The surface this binder covers is mostly β-sheet, with a few adjoining loops and a small part of one helix. It belongs to a ketosteroid isomerase-related protein from Streptococcus, and it mixes aromatic, aliphatic and charged side chains. The binder is a 72-residue minibinder.

Target sequence: MGMIEMTVDYKELVAQSYQAMAEGRIADFKAYFADQLVWKEAEGFPYGGVYHGIDAVVDHVHSRLGSEWMDYQATPKAYFVSENQVVVHGQYSGTYKKTNKFFRADFAHFYRFDEAGKVVNFIQVVDSALVQAAMTL

Starting binder sequence: MAEFEFEAVSLEDYEEGEARFVLEVEDEDGEVIDAIFEIGYPSPDEAYLKAYDAETGEPLSAPSFTVLRSLR

This is the structural model for those sequences.
Amino acid sequence: MGMIEMTVDYKELVAQSYQAMAEGRIADFKAYFADQLVWKEAEGFPYGGVYHGIDAVVDHVHSRLGSEWMDYQATPKAYFVSENQVVVHGQYSGTYKKTNKFFRADFAHFYRFDEAGKVVNFIQVVDSALVQAAMTL
Amino acid sequence: MAEFEFEAVSLEDYEEGEARFVLEVEDEDGEVIDAIFEIGYPSPDEAYLKAYDAETGEPLSAPSFTVLRSLR
């Protein structure tokens, strides 16, 4: 505990994490997450599953999005905050390299923070059929 | 306390409309329920999020739930 207690701005932390990933600042992005992070990627999304720790997420999700898709973006639209939880509504967009098919889909991201101001739980919600259609010839 | 703080995000691609997510959630007591999260944009400066129990229509307390999975 420091000499001055500061109110945590969870919306700003989440917004900064999206910016870090969009700018390719991977080490900065990882720093927003707790060591004991549980990250649930939607089933049916190409890299769906439960990941433990942000290194696994970057290695199995973000790295593959970067290599398998052209112009893949997660674009936040609105932030909703309640205590230590943040809900983000936004849109994914991208073109799957193997099919050259574009998709756009609404997502919701659910963040929960621990007492240290780090993300301890993340859940992605997206209509998996839209992204699967782009992956299918 | 079941408060969702709204913050309007000025996005280049504003579109009037609604998005709806059907989710399985676990509340603070460990009860697993189906929930509907409804997000709307009635104007460029306004957004809302509503969350409620899909069976009873009762509003959900955001601090007391954990999303388990999408039901779609």
């Amino acid at each position: 505990m420091g000499m001055i207690e500061m109110t945590v701005d969870y919306k700003e932390l989440v917004a900064q994490s999206y910016q870090a990933m969009a700018e390719g600042r991977i080490a900065d992005f990882k720093a927003y997450f707790a060591d004991q992070l549980v990250w649930k990627e939607a089933e049916g999304f190409p890299y769906g599953g439960v990941y433990h720790g942000i290194d696994a997420v970057v290695d199995h999700v973000h790295s593959r999005l970067g290599s398998e898709w052209m112009d893949y973006q997660a674009t936040p639209k609105a932030y909703f905050v309640s205590e230590n939880q943040v809900v983000v509504h936004g849109q994914y967009s991208g073109t799957y390299k193997k099919t050259n098919k574009f998709f756009r889909a609404d997502f919701a991201h659910f963040y929960r923070f621990d007492e240290a101001g780090k993300v301890v739980n993340f859940i992605q919600v997206v209509d998996s059929a839209l992204v699967q259609a782009a992956m299918t010839l | 306390m079941a408060e969702f703080e709204f913050e309007a995000v000025s996005l280049e691609d504003y579109e009037e409309g609604e998005a709806r997510f059907v989710l399985e959630v676990e509340d603070e007591d460990g009860e697993v329920i189906d929930a509907i999260f409804e997000i709307g944009y009635p104007s460029p400066d306004e957004a809302y999020l509503k969350a409620y129990d899909a069976e009873t229509g009762e509003p959900l307390s955001a601090p007391s739930f954990t999303v388990l999975r999408s039901l779609r």

All structures and outcomes here are computed rather than measured, with each replacement's effect inferred from the modelled complex. Each variant is built on and compared with the template, the best design so far.

## Variant 1: I39Q

Ile39, in the binder's third strand, packs against target Phe80 and His89. With glutamine there, predicted affinity falls steeply, and the variant has no reliable docked position. A polar amide is probably a poor substitute for a branched hydrocarbon against these rings.

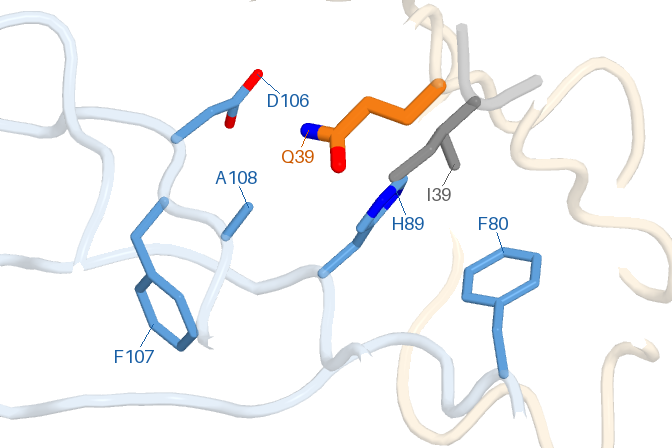
I39Q near target Phe80, His89 and Phe107, with the old side chain gray, the new one orange and target residues blue, as in all the close-ups. Each close-up shows one of several predicted models, with close polar atoms joined by dashes; the discussion ignores those that don't recur across predictions.

## Variant 2: E15Y

The binder's loop residue Glu15 only grazes target Lys77. Tyrosine leaves the prediction about level, and the template stays. The new ring rests on target His89 and hydrogen-bonds to target Asp106, while binder Glu12 reaches target Pro76. The added contacts bring no evident benefit.

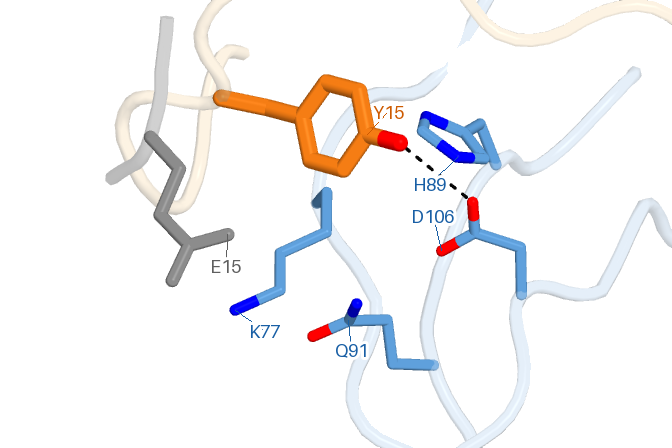
E15Y with target Lys77, His89, Gln91 and Asp106.

## Variant 3: F37E

Phe37, on the binder's third strand, lies against target Phe110. The glutamate variant comes out far behind in the prediction and cannot be placed with confidence. The likely cost is burying a charge, stripped of its water, where two nonpolar rings used to meet.

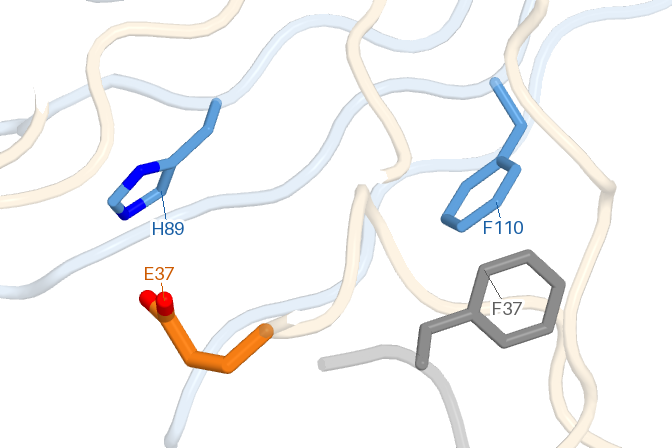
F37E laid onto the earlier design's pose, beside target His89 and Phe110.

## Variant 4: A19L/F21Q/Y41E/V67A

In the binder's second strand, Ala19 touches target His89, and Phe21 covers target Phe107, Ala108 and Val125. The binder's loop residue Tyr41 packs on target Ala78 and His89, hydrogen-bonding to the latter, and its Val67 meets target Phe110 and Ile123.

Predicted affinity falls sharply, and no dependable pose emerges. Losing two aromatic rings and trimming a valine plausibly removes too much nonpolar surface, though no single replacement can be blamed.

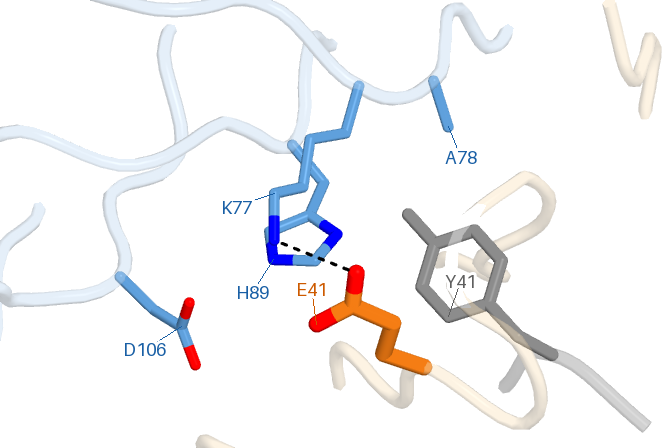
Y41E with target Lys77, Ala78, His89 and Asp106.

## Variant 5: A8L

Ala8, in the binder's N-terminal loop, has no stable contact with the target. Leucine comes out ahead in the prediction, and this variant becomes the template. Leu8 reaches target Phe80, while binder Pro63 loses touch with target Glu83. The longer side chain probably helps by covering more of the phenylalanine ring.

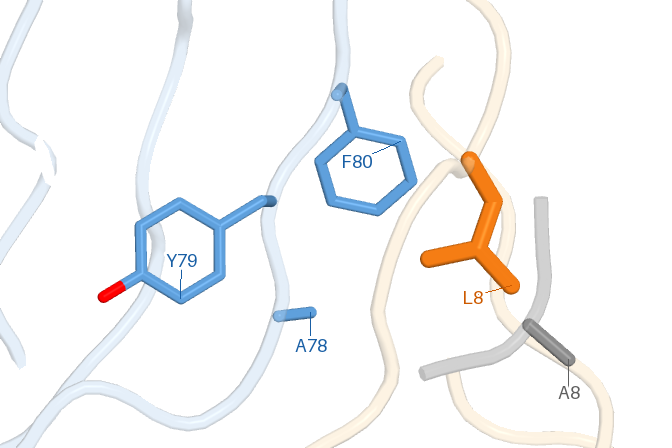
A8L with target Ala78, Tyr79 and Phe80, the old binder laid onto the new pose.

## Variant 6: E12F

The binder's loop residue Glu12 forms a salt bridge with target Lys11, makes a backbone hydrogen bond with target Lys77, and packs on that lysine and target Tyr79. Predicted affinity falls with phenylalanine, so glutamate stays. The backbone bond and packing survive, which points to the missing salt bridge as the cost.

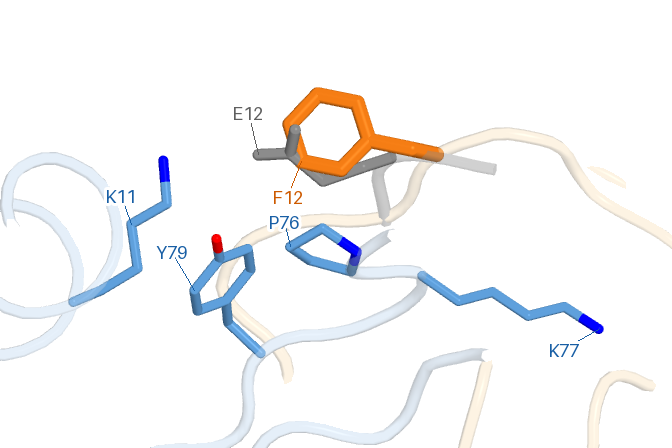
E12F with target Lys11, Pro76, Lys77 and Tyr79.

## Variant 7: D13G

Next along the binder's loop, Asp13 packs on target Lys77 and shares a backbone hydrogen bond with it. On changing to glycine, predicted affinity rises, and Gly13 enters the template.

Glycine makes no lasting contact itself. Elsewhere, binder Glu5 gains a backbone hydrogen bond to target Ser82, binder Leu11 reaches target Ala78, and binder Phe21 trades target His89 for Val126. Binder Leu23 leaves target Phe110. A more flexible loop may let neighboring residues settle better.

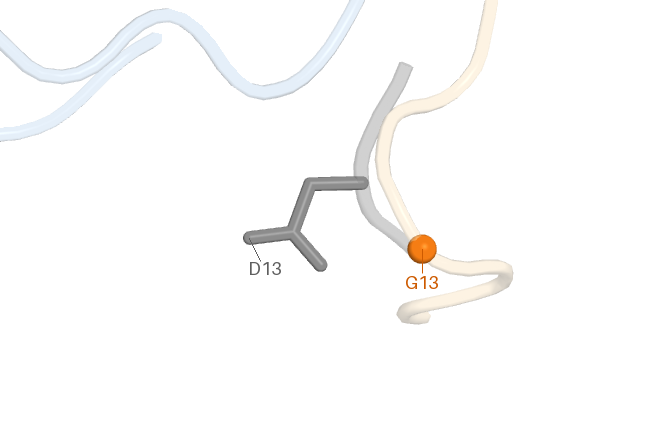
D13G with the old binder laid onto the new pose and no target residue close enough to draw.

## Variant 8: G13Q

Glutamine now replaces the binder's Gly13, which has no steady partner. The variant comes out behind in the prediction and is set aside. Gln13 restores the backbone bond and packing with target Lys77, and binder Leu23 regains target Phe110. However, binder Glu5, Phe6 and Leu11 lose their contacts with target Ser82, Val86 and Ala78, respectively. In this template, gripping the lysine seems to cost contacts earlier in the chain.

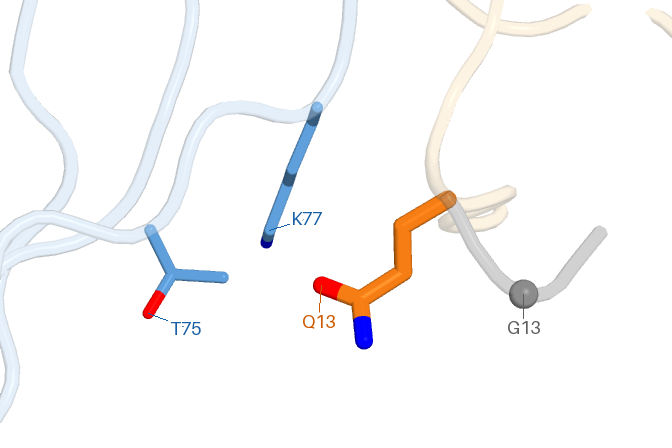
G13Q with target Thr75 and Lys77, the old binder laid onto the new pose.

## Variant 9: F6Y/V9E/Y41W/R69K

The binder's Phe6 nestles among target Phe80, Val81, Ser82, Gln85, Val86 and Val87. Its first-strand Val9 pairs backbones with target Tyr79 and packs on target Lys11, Tyr79 and Val81. Binder Tyr41 contacts target Ala78, Phe80 and His89, and binder Arg69 touches target Glu43.

The combination lands far behind in the prediction, and the binder shifts. Tyr6 keeps only target Phe80, Glu9 loses the backbone pairing, and Lys69 hardly reaches the target. Trp41 packs on target His89 and Asp106 without the former hydrogen bond. A loosened N-terminal segment is one plausible cause among several.

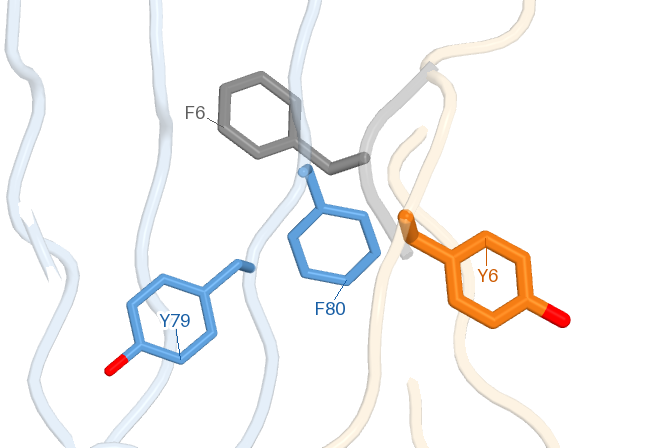
F6Y with target Tyr79 and Phe80, the old binder laid onto the new pose.

## Variant 10: E5Y/E7P/G13Q/A19V

In the binder's N-terminal loop, Glu5 and Glu7 make backbone hydrogen bonds to target Ser82 and Val81, respectively. Binder Gly13 has no steady contact, and binder Ala19 touches target His89 and Asp106. Predicted affinity rises, and all four replacements pass into the template.

Tyr5 and Pro7 keep the backbone bonds, Gln13 engages target Lys77, and Val19 retains only target Asp106. Binder Glu12 recovers its salt bridge to target Lys11, although some N-terminal packing is lost. Proline may stiffen the loop in a useful shape. Since G13Q alone lowered predicted affinity, its companions presumably offset or alter its effect.

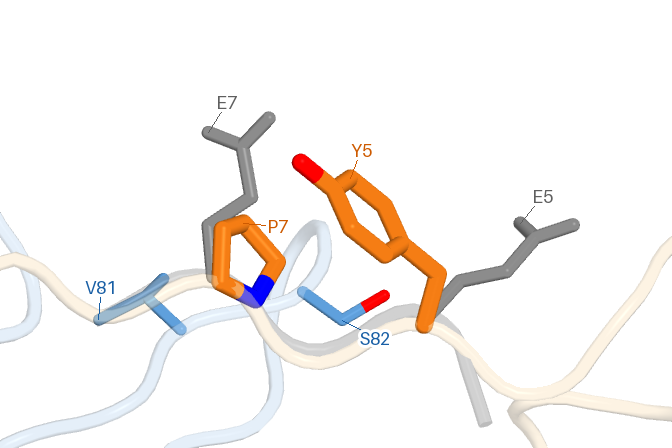
E7P and E5Y with target Val81 and Ser82.

## Variant 11: S10T/L11I/I39V/F65S

Ser10, in the binder's first strand, pairs backbones with target Tyr79 and packs on it and target Lys11. Binder Leu11 skims target Lys77 and Ala78, binder Ile39 lies on target Phe80 and His89, and binder Phe65 meets target Phe110.

A large fall in predicted affinity follows, with no trustworthy pose. Smaller side chains at 39 and 65 may leave the target's rings poorly covered, but the first-strand replacements could also contribute.

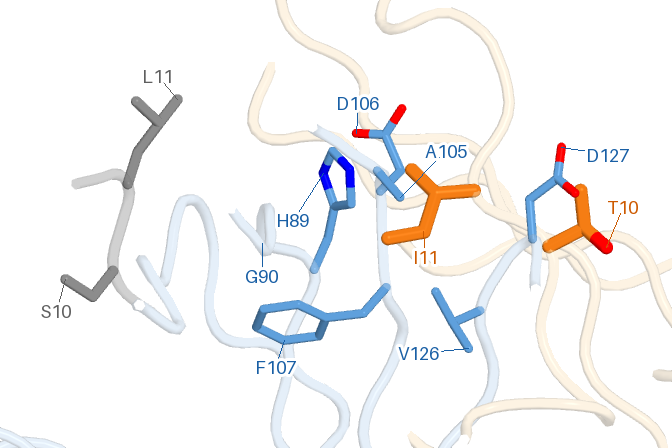
S10T and L11I laid onto the earlier design's pose, near target His89, Asp106, Phe107 and Val126.

## Variant 12: S70V

Ser70, on the binder's fifth strand, brushes target Val125. Predicted affinity is essentially unchanged with valine, and the template is kept. Val70 does pack on that target valine, a reasonable nonpolar match that apparently adds little alone.

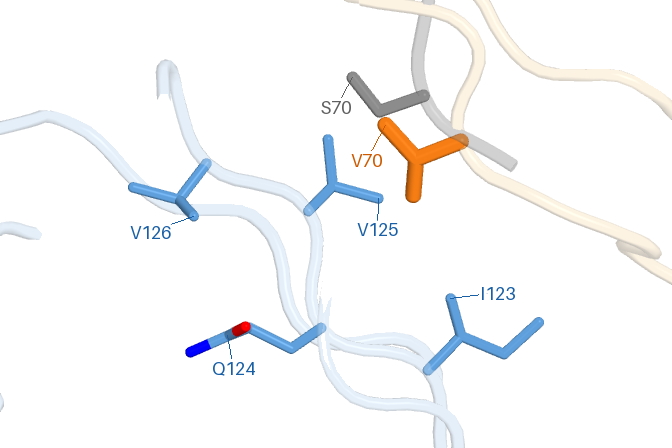
S70V with target Ile123, Gln124, Val125 and Val126.

## Variant 13: R72Q

The binder's last residue, Arg72, has no persistent target contact. Glutamine comes out neither ahead nor behind in the prediction and is not adopted. It touches target Val125 while binder Phe65 loses target Phe110, and the two effects may cancel.

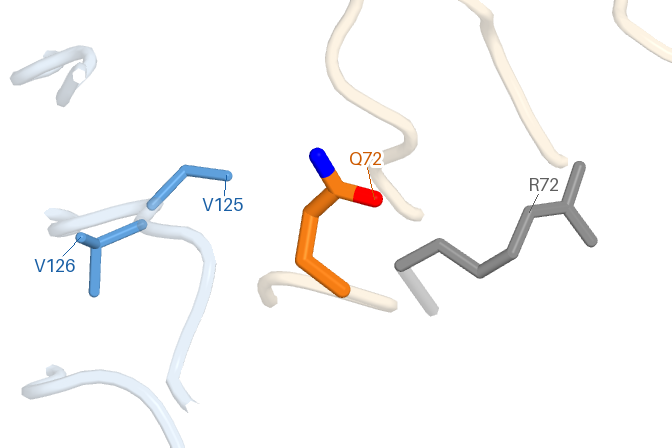
R72Q with target Val125 and Val126.

## Variant 14: L8M/Y41R/P63N/V67M

Binder Leu8 rests on target Phe80, and binder Tyr41 contacts target Ala78 and His89. The binder's Pro63 lightly touches target Ser82 and Gln85, and its Val67 packs on target Phe110 and Ile123.

Together the replacements put the variant far behind in the prediction. Met8 still reaches target Phe80, but Arg41, Asn63 and Met67 hold no steady contacts. The losses at 41 and 67 are the likeliest explanation, although neither is tested alone.

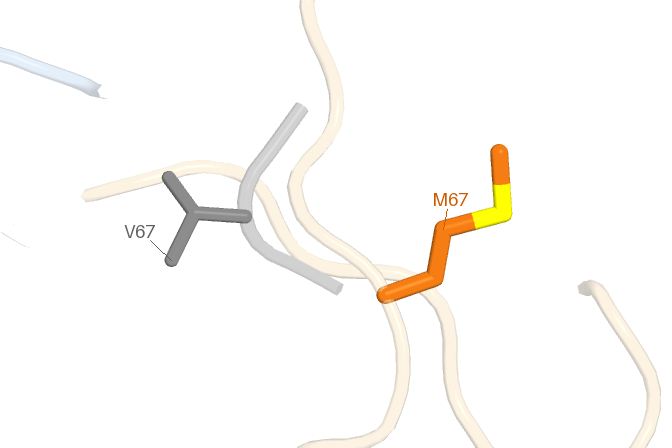
V67M with the old binder laid onto the new pose and no target residue near enough to draw.

## Variant 15: F6N/E12A/L23F/F37L

The binder's Phe6 sits against target Phe80, Val87 and their neighbors, and its Glu12 engages target Lys11, Lys77 and Tyr79. Binder Leu23 and Phe37 both touch target Phe110, with Leu23 also on target Val125.

Predicted affinity falls heavily. Asn6 and Ala12 disengage, and the backbone bond from binder Pro7 to target Val81 disappears. Phe23 keeps target Val125, and Leu37 keeps target Phe110. The damage therefore seems concentrated in the N-terminal segment, and a new salt bridge from binder Arg69 to target Glu43 does not make up for it.

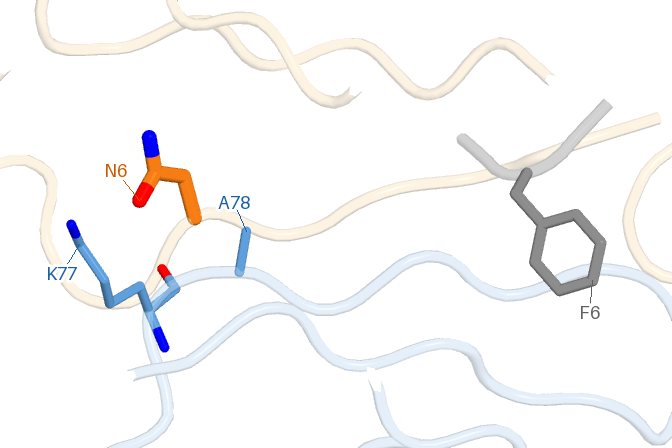
F6N with target Lys77 and Ala78, the old binder laid onto the new pose.

## Variant 16: E3Y/F37L/L49V/S70V

Binder Glu3 has no stable partner, and binder Phe37 lies on target Phe110. Leu49, in the binder's fourth strand, touches target Phe80 and Val87, while binder Ser70 grazes target Val125. This set comes out ahead in the prediction and becomes the template.

Tyr3 remains free, Leu37 holds target Phe110, Val49 keeps only target Phe80, and Val70 packs on target Val125. Binder Phe4 now reaches target Phe110 as binder Leu23 and Val67 leave it, and the Val67 backbone hydrogen-bonds to target Lys40. Smaller nonpolar side chains may allow this repacking, but the credit cannot be divided, and S70V alone was neutral.

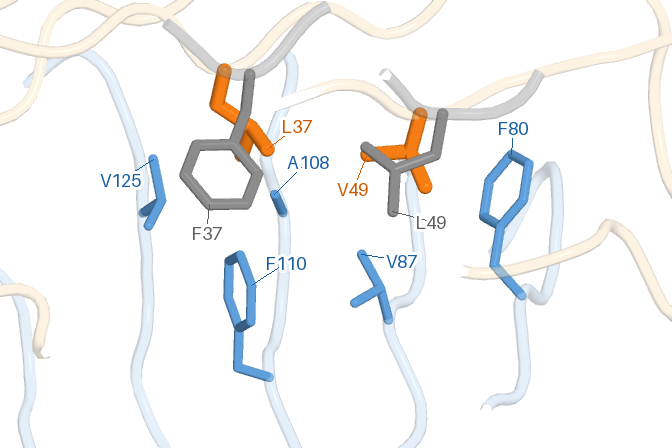
L49V and F37L with target Phe80, Val87, Ala108, Phe110 and Val125.

## Variant 17: F4R/F6L/E12L/A47Y

Binder Phe4 covers target Phe110, and binder Phe6 fits against target Phe80, Val87 and nearby residues. The binder's Glu12 forms its salt bridge with target Lys11, and its loop residue Ala47 touches target Phe80.

The variant trails far behind in the prediction, with no credible placement. It gives up two rings and a charge pair while adding bulk at 47, and any of these could matter.

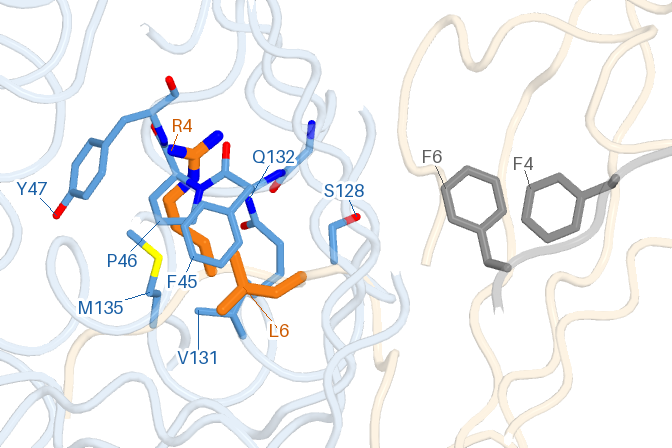
F6L and F4R laid onto the earlier design's pose, near target Phe45, Pro46, Tyr47 and Met135.

## Variant 18: L23A

Leu23, in the binder's second strand, packs on target Val125. Shortening it to alanine makes predicted affinity fall a long way. Ala23 no longer reaches the target, and binder Val67 loses its backbone bond to target Lys40. Binder Pro7 and Val19 pick up target Ser82 and His89, respectively, without compensating. Leucine probably fills space that supports the surrounding interface, and perhaps the binder's own fold.

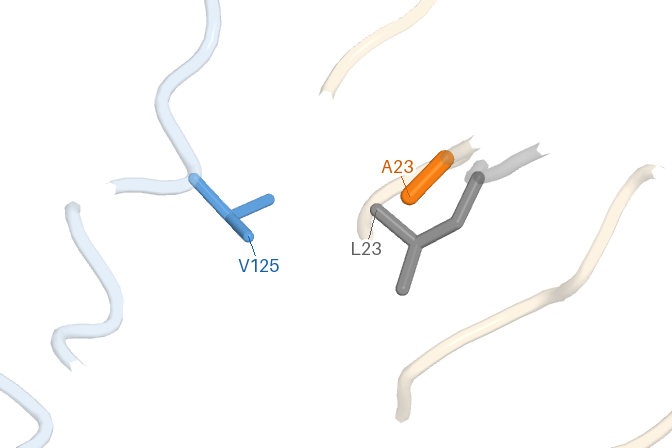
L23A with target Val125.

## What the predictions favor

The best design overall is variant 16, which comes out far ahead of the start in the prediction and has a confidently modelled interface. It carries E3Y/E5Y/E7P/A8L/D13Q/A19V/F37L/L49V/S70V.

Final binder sequence: MAYFYFPLVSLEQYEEGEVRFVLEVEDEDGEVIDAILEIGYPSPDEAYVKAYDAETGEPLSAPSFTVLRVLR

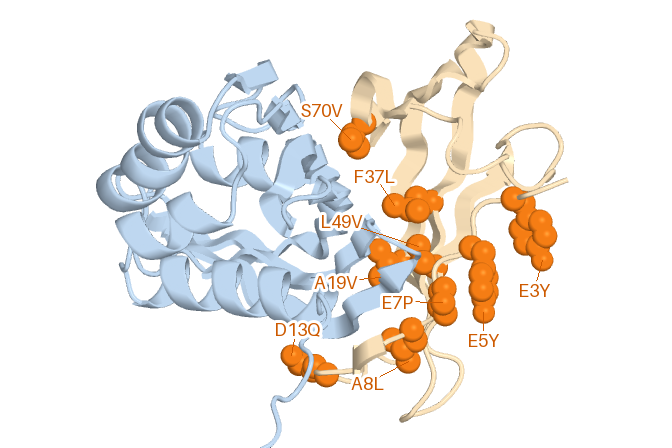
The whole final complex, with the target pale blue, the binder pale orange and side chains that differ from the start as orange spheres.

The predictions favor nonpolar cover for the target's sheet. Single replacements support leucine at binder position 8 against target Phe80, isoleucine at 39 against target Phe80 and His89, and leucine at 23 against target Val125. Position 37 suits phenylalanine or leucine against target Phe110. Binder Phe6, Phe21, Tyr41 and Val67 also look worth keeping, though they were only changed in combinations that fell far behind.

The modelled interface also relies on the binder's N-terminal segment, whose backbone hydrogen-bonds to target Lys77, Tyr79, Val81 and Ser82. Glutamate is favored at binder position 12, where it pairs with target Lys11, while the preference at 13 appears to depend on the surrounding sequence.

The changes to avoid are a charge at binder position 37, a polar side chain at 39, a very small one at 23 and loss of the acid at 12. Extra contacts at 15, 70 or 72 bring no predicted gain on their own.